A minibinder against a DUF3828 domain-containing protein

The surface that this binder covered was made almost entirely of loops, offering exposed backbone, several acidic and basic side chains, and a few small hydrophobic patches. It belonged to a DUF3828 domain-containing protein from Labrys, and the binder was a helical design of 68 residues.

The target sequence: MEQGIRMIRMRELGLGLLLASGLSMPAVAAEISPETTVKQIYSGKTPETKGIDIIGNAKLRAKYLSKDLAAAVKKDIDESAKSGEVGALDFDPVSDSQDPMIKDLKIEPASVQGDRAQVSVSFDRGDPKRDELVYDLVKENEQWRVSNISKKGNAQEAWSLRQMLSLK

The starting binder: MEELDRLLDELIPEAIRRRLSMQEFRALFKAVAKERGLAKEIVEELFRRGIRDAYEAALREAQRRAAA

Computed backbone of the complex, before any changes:
């Protein structure tokens, strides 16, 4: 009868043996890992699949870049607009190109040491050799922020976003 | 436009021989274009469309040939 149904419901709530194990749902992880931060950068929808615009978009700079890197990027943009010339940053560091098509993206697990992390990224741009980038991240206000993007290699091919922007 | 393309073809082999970085090539290309009186707006448009990527491709080809 309906009283039995109500007793079953109350016993579900009142059964200490089962409900004492009343595991709270695991909290959705509030802290975004360094590798997830980098994955988010490549997940945007833009023409030619080059990720979200953490360079040209002020809100995305503030969200994804360390304070000093965001300021240096803004300075380069402002100087470029004032002069009418292409700035010190003349390609997209996320795609390592001026007109990107990113395929077969691979993001490696972070190497974390205290409030610093590194994440290696590789992808295919249609060249025989894959692009390989290193993201350096710092933790600011409990969030991982990109403090550099770089490409290792010989002196002709290597670059560092901080170095290009004259940031130490 | 064709003049800037010819300049690119002229300067890339020299830049590779001199082992210039991509940033050094950018500076060389701009300096020579300016010396030859090429319009600033046209030069900057070519930078946006692929001068850096063209040098990168030529570097990779040269390195591939050297490794073979």
């Amino acid at each position: 009868m309906e009283q039995g149904i109500r007793m079953i419901r109350m016993r579900e709530l009142g059964l200490g043996l089962l409900l004492a194990s009343g595991l709270s749902m695991p909290a959705v992880a509030a802290e975004i890992s360094p590798e997830t931060t980098v994955k988010q950068i490549y997940s945007g929808k833009t023409p030619e699949t080059k990720g979200i615009d953490i360079i040209g978009n002020a809100k995305l700079r503030a969200k994804y870049l360390s304070k000093d890197l965001a300021a240096a990027v803004k300075k380069d943009i402002d100087e470029s607009a004032k002069s009418g010339e292409v700035g010190a940053l003349d390609f997209d560091p996320v795609s390592d190109s001026q007109d990107p098509m990113i395929k077969d993206l691979k993001i490696e697990p972070a190497s974390v040491q205290g409030d610093r992390a590194q994440v290696s990224v590789s992808f295919d741009r249609g060249d025989p050799k894959r692009d390989e980038l290193v993201y350096d991240l710092v933790k600011e206000n409990e969030q991982w922020r990109v403090s550099n993007i770089s490409k290792k290699g010989n002196a002709q091919e290597a670059w560092s976003l901080r170095q290009m922007l004259s940031l130490k | 436009m064709e003049e800037l393309d010819r300049l690119l073809d002229e300067l890339i082999p020299e830049a590779i021989r001199r082992r210039l970085s991509m940033q050094e090539f950018r500076a060389l290309f701009k300096a020579v274009a300016k010396e030859r009186g090429l319009a600033k707006e046209i030069v900057e448009e070519l930078f946006r469309r692929g001068i850096r990527d063209a040098y990168e491709a030529a570097l990779r080809e040269a390195q591939r040939r050297a490794a073979a």

Every structure and effect described here came from a prediction of the interface, not from measurement. Each trial was compared with the parent sequence, meaning the best design up to that point. Substitutions were always in the binder, and the residues they contacted were the target's.

1. We began with Q23I and R52E. Q23, in helix 2, grazed target W159 and M164, while R52, in helix 4, lay against F91 and Q98 and formed a salt bridge with D96. Predicted binding was weaker, and the binder could not be placed reliably. Repulsion between the new glutamate and target D96 was a plausible cause, though Q23I may have contributed.

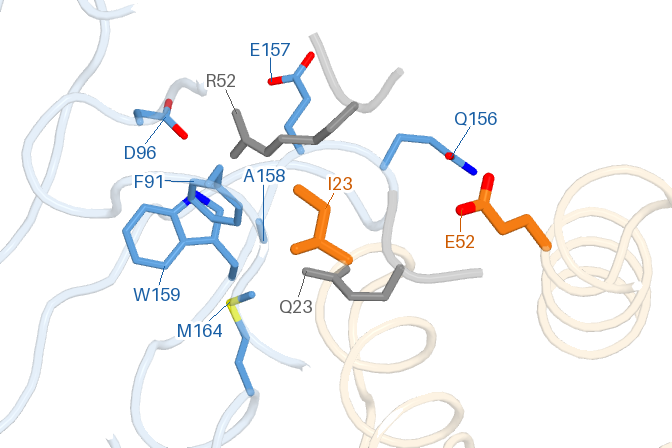
Q23I and R52E near target F91, D96 and W159, with old side chains in gray, new ones in orange and target residues in blue. In every panel, a dashed line is a polar contact in that particular model; the text counts only contacts that most of the models share.

2. Next came R52Y and E56Q, both in helix 4. R52 paired with target D96 but sat near the positive R125; E56 paired with R125 and K151 but sat near the negative D96 and D131. The modelled interface improved, and this became the parent sequence. Y52 packed along target F91 and D96 through Q98, hydrogen bonding to D96 and W159, while Q56 made only glancing contact. Relief of like-charge crowding may have outweighed the lost salt bridges.

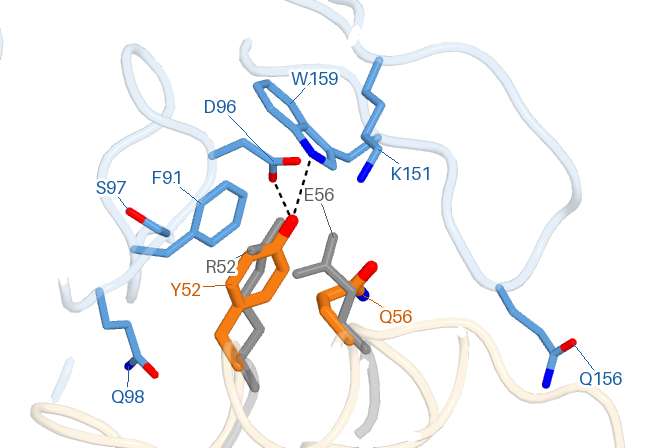
R52Y and E56Q with target F91, D96, Q98, K151 and W159.

3. This trial combined R26K, Y52E and Y55F. R26, in helix 2, held target D90 and the G87 backbone, Y52 covered F91 and D96, and Y55, in helix 4, hydrogen bonded to Q156. Predicted affinity fell sharply, leaving no dependable binding geometry. An acid beside target D96 was again a suspect, although the other substitutions also removed hydrogen-bonding groups.

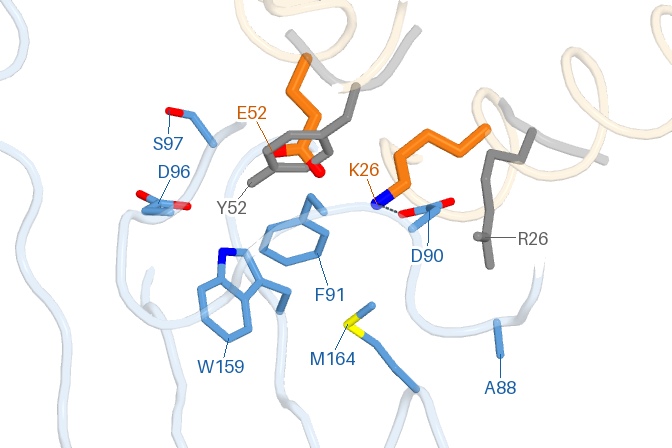
Y52E and R26K with target D90, F91, D96 and W159.

4. R48P, Q56R and Q63E went in together. R48, in helix 3, contacted target V86 and Q98; in helix 4, Q56 skimmed K151, Q156 and E157, and Q63 hydrogen bonded to E157. The set was computed to be unfavorable. The binder shifted, P48 kept no stable contact, and E63 bonded to target N154. R56 gained a salt bridge with D96 but approached R125 and K151, so repulsion or a proline-strained helix could have been responsible.

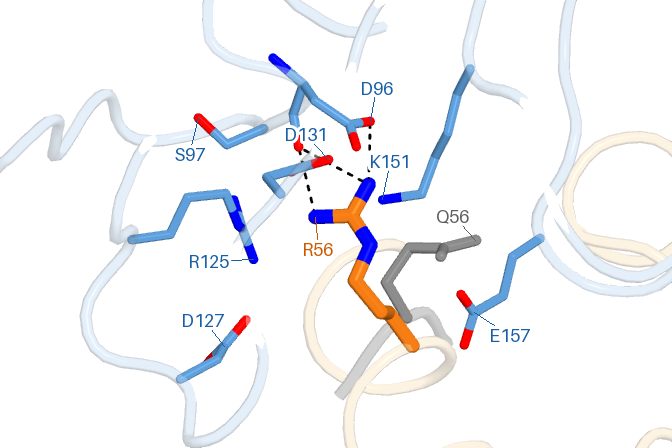
Q56R among target D96, R125, D131 and K151.

5. The substitutions here were A15S and L59R. A15, in helix 1, brushed target Q156, and L59, in helix 4, rested against it. Predicted binding was greatly reduced, with no trustworthy placement of the binder. A long, charged arginine may have fitted poorly where leucine had packed, but its effect was not isolated.

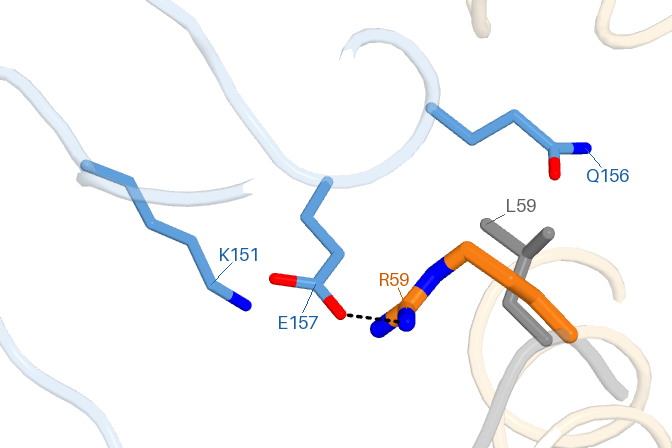
L59R with target K151, Q156 and E157.

6. Then came L20M, S21E and R48M. The loop residues L20 and S21 lay at the fringe of target Q156, while R48 leaned on V86 and bonded through its backbone to Q98. The modelled interface deteriorated badly. No clear binding arrangement emerged, so contacts could not explain the loss.

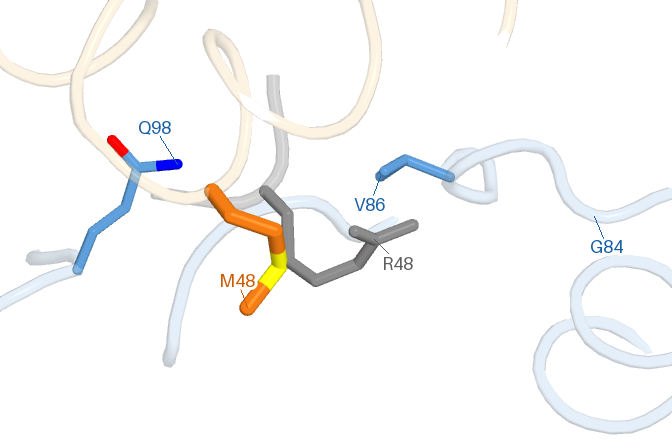
R48M, overlaid on the parent's pose, with target G84, V86 and Q98.

7. E44D and F47Y both altered helix 3. E44 hydrogen bonded to the target V86 backbone despite lying against the like-charged E85, and F47 contacted V86 and Q98. Predicted affinity fell. D44 packed against V86 without the hydrogen bond, and Y47 merely kept the phenylalanine's contacts. Aspartate was perhaps too short to reach that backbone.

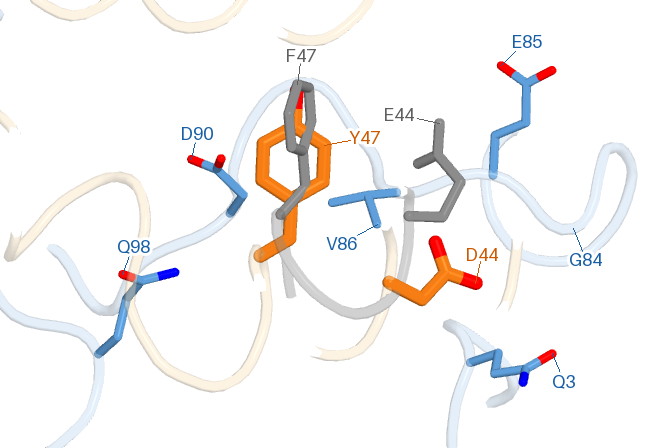
F47Y and E44D with target E85, V86, D90 and Q98.

8. I16L in helix 1 was paired with M22L in helix 2, replacing two residues that only just reached target Q156. Predicted binding was weaker. L22 made a backbone hydrogen bond with Q156, but the binder moved, and its K30 lost a salt bridge with target E85. These conservative substitutions may have changed how the helices sat together.

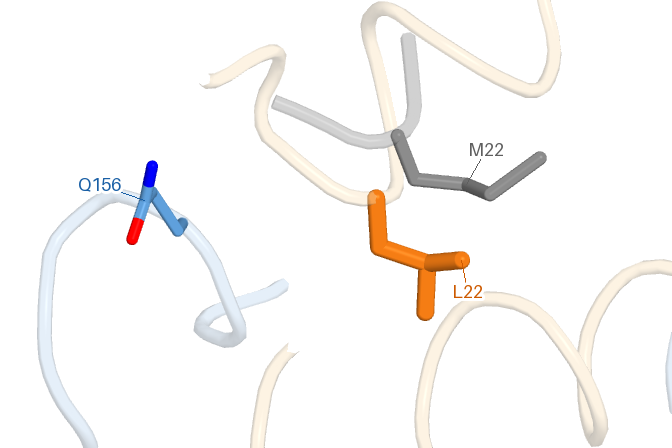
M22L beside target Q156.

9. We turned to S21I and Y55D. S21 lightly touched target A155 and Q156, and Y55 hydrogen bonded to Q156. The pair was computed to be strongly unfavorable, and the binder's position became uncertain. Trading a large aromatic ring for a short acid might have disturbed local packing, though S21I could also have mattered.

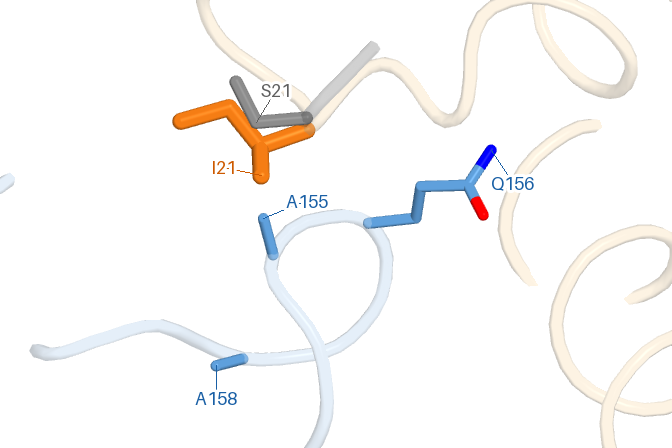
S21I, overlaid on the parent's pose, with target A155, Q156 and A158.

10. This trial made R19S and I51Y. R19, in a loop, packed against target Q156, and I51, at the start of helix 4, bonded through its backbone to Q98. The modelled interface deteriorated. Y51 added a hydrogen bond to target D90, but S19 scarcely reached Q156, and binder Y55 lost its bond there. Those losses may have outweighed the gains, which included new backbone bonds to Q156.

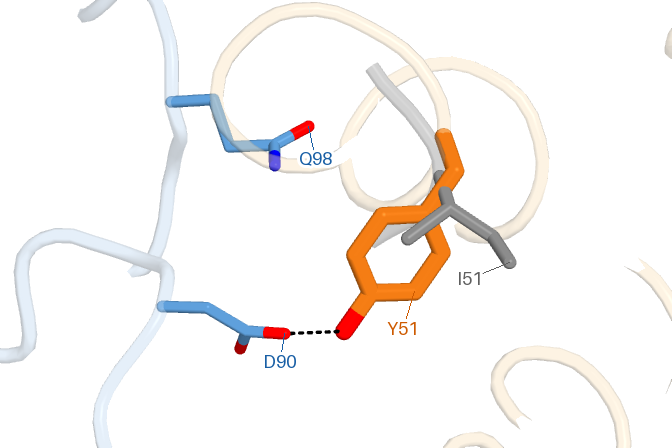
I51Y with target D90 and Q98.

11. R19Y came with R49K. R19 lay on target Q156, while R49, in helix 3, had marginal contact with Q98. Predicted binding was reduced. Y19 still packed against Q156, but K49 made no lasting contact, and binder K30 and R48 lost their bonds to target E85 and Q98, respectively. The cost may therefore have been indirect.

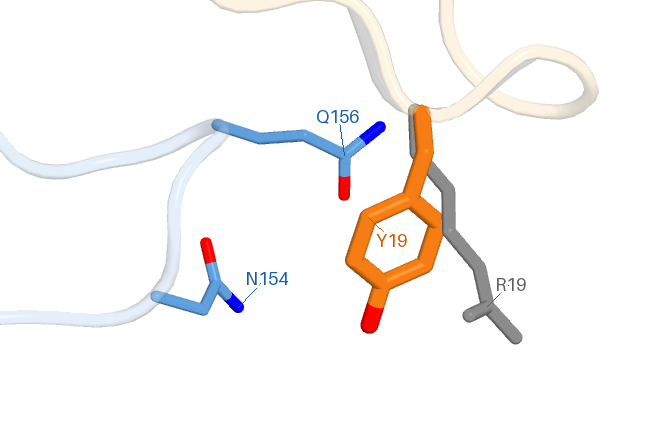
R19Y with target N154 and Q156.

12. F47Y, Y52R and R64F followed. F47 packed against target V86, Y52 bonded to D96 and W159, and R64, in helix 4, grazed P128. Predicted affinity rose markedly, and all three entered the parent sequence. Y47 now hydrogen bonded to target D90, R52 regained the D96 salt bridge, and F64 lay against P128, a natural partner for an aromatic ring. Any of these could have helped. F47Y had made no D90 bond in trial 7, suggesting that its value depended on its neighbors.

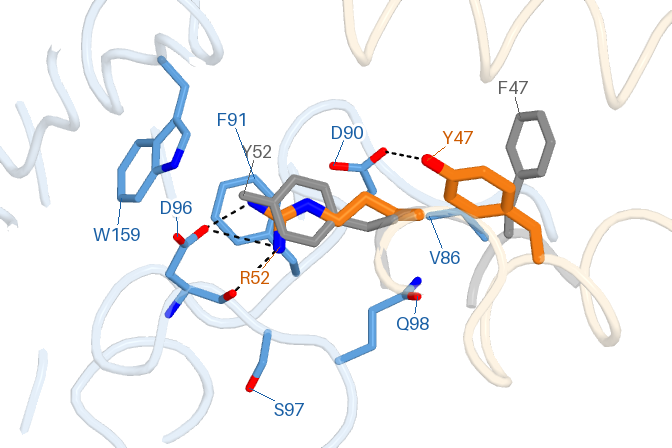
Y52R and F47Y with target V86, D90, F91, D96 and Q98.

13. Y55F and L59Y changed two partners of target Q156, the first hydrogen bonded to it and the second packed against it. The combination was computed to be unfavorable. Y59 both packed and bonded with Q156, but F55 had no persistent contact, and binder Q63 lost its hydrogen bond to target E157. Moving the hydroxyl one helical turn apparently did not compensate.

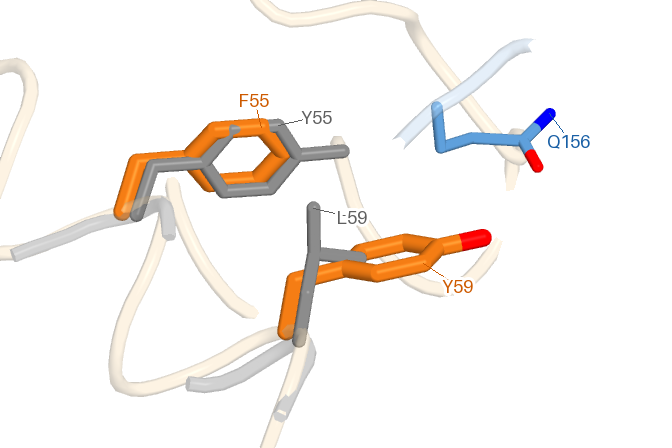
L59Y and Y55F around target Q156.

14. G50E and I51T sat at the turn into helix 4, where both original residues made backbone hydrogen bonds to target Q98. Predicted binding was much weaker, and no reliable complex emerged. Glycine permits backbone angles that other residues resist, so the turn may have been distorted; a polar threonine could also have loosened its packing.

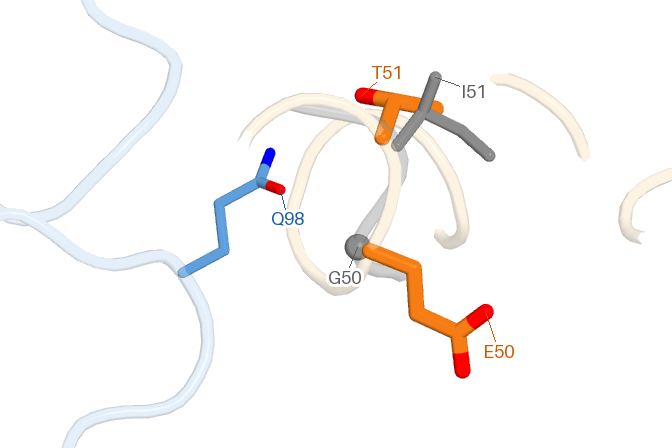
G50E and I51T beside target Q98.

15. The next pair was R48L and Q63K. R48 rested on target V86, and Q63 packed and hydrogen bonded with E157. Predicted affinity fell steeply, and the binder had no well-defined placement. Leucine by a valine and lysine by a glutamate looked chemically reasonable, and the contacts left this result unexplained.

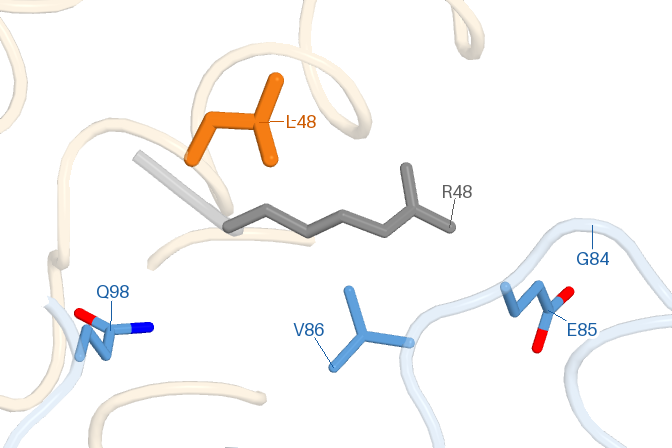
R48L, overlaid on the parent's pose, with target E85, V86 and Q98.

16. The same positions received R48P and Q63A, again replacing partners of target V86 and E157. The modelled interface deteriorated severely, with no credible docking. Proline could have disrupted helix 3, and alanine could not supply glutamine's side-chain hydrogen bond, but their shares could not be separated.

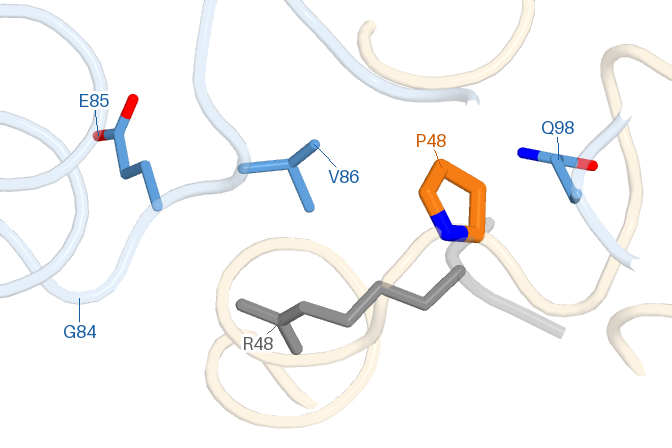
R48P with target G84, E85, V86 and Q98.

17. This trial joined R26K, L59I and Q63F. R26 bonded to the backbone of target V86 and G87 and paired with D90; L59 contacted Q156, and Q63 contacted E157. Predicted binding was greatly reduced. K26 kept the salt bridge but lost the backbone bonds, I59 still packed, and F63 hardly engaged. Binder Y47 also lost target D90. Charge alone probably could not replace arginine's several hydrogen-bond donors, though Q63F removed a bond too.

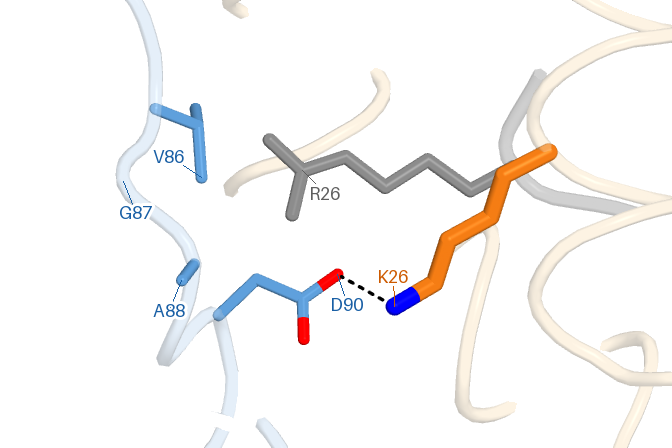
R26K with target V86, G87, A88 and D90.

18. S21T was tried with I51V. S21 brushed target A155 and Q156, and I51 made its backbone bond to Q98. Predicted binding was stronger, and the variant became the parent sequence. Both new residues kept those contacts, while binder G50 lost its bond to Q98, so the contacts did not account for the gain.

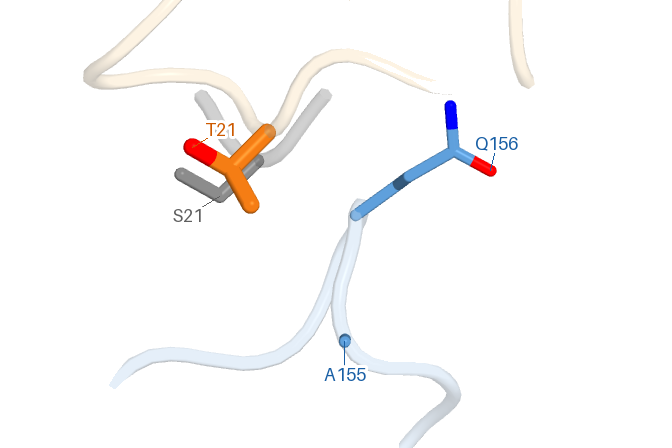
S21T with target A155 and Q156.

19. Y55K and Q56A changed neighbors in helix 4. In this parent, Y55 only skimmed target Q156, whereas Q56 hydrogen bonded to D96 and R125. The pair was computed to be highly unfavorable, and the binder could not be positioned with confidence. Alanine could not bridge those opposite charges, and losing the tyrosine ring may have added to the cost.

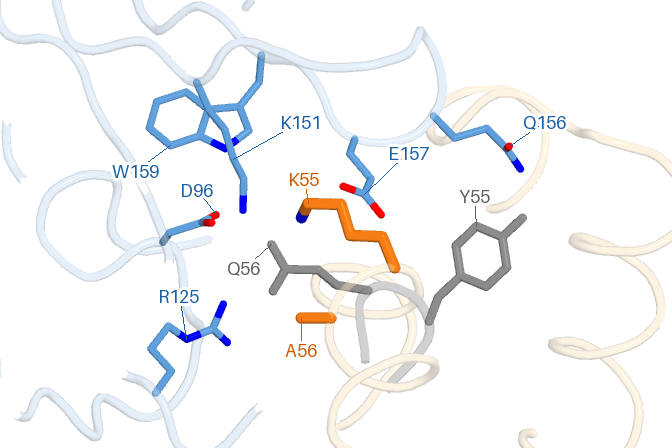
Y55K and Q56A, overlaid on the parent's pose, with target D96, R125 and Q156.

The best design was that of trial 18, which differed from the start by S21T, F47Y, I51V, E56Q and R64F. Its interface was modelled with confidence, and its predicted binding was much stronger than that of the starting binder.

The final sequence: MEELDRLLDELIPEAIRRRLTMQEFRALFKAVAKERGLAKEIVEELYRRGVRDAYQAALREAQFRAAA

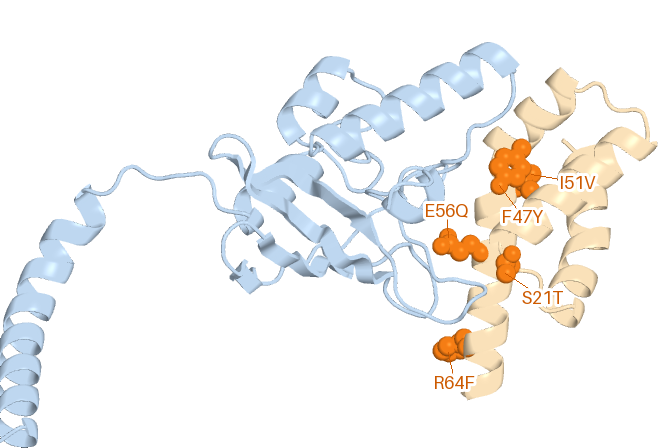
The whole final complex, with the target in pale blue, the binder in pale orange and side chains that differ from the start as orange spheres.

So what did this target want? Along its loop from E85 to D90, the predictions favored binder side chains that bonded to backbone as well as to acids: arginine at 26, lysine at 40, glutamate at 44 and, in the final context, tyrosine at 47, with arginine at 48 resting on target V86. At the center, they favored a binder backbone at 51 to 53 that held target Q98, with glycine at 50 and a compact hydrophobic residue at 51. Arginine at 52 paired with target D96, and neutral glutamine at 56 bridged D96 and R125. Farther along, binder L59 packed against target Q156, R60 paired with D127, and the aromatic F64 covered P128.

The predictions disfavored variants with an acid at binder position 52, a charge of either sign at 56, a shorter side chain at 26 or 44, or a replacement for R48, G50, Y55, L59 or Q63. Because the substitutions always came in groups, each of these preferences remained an inference.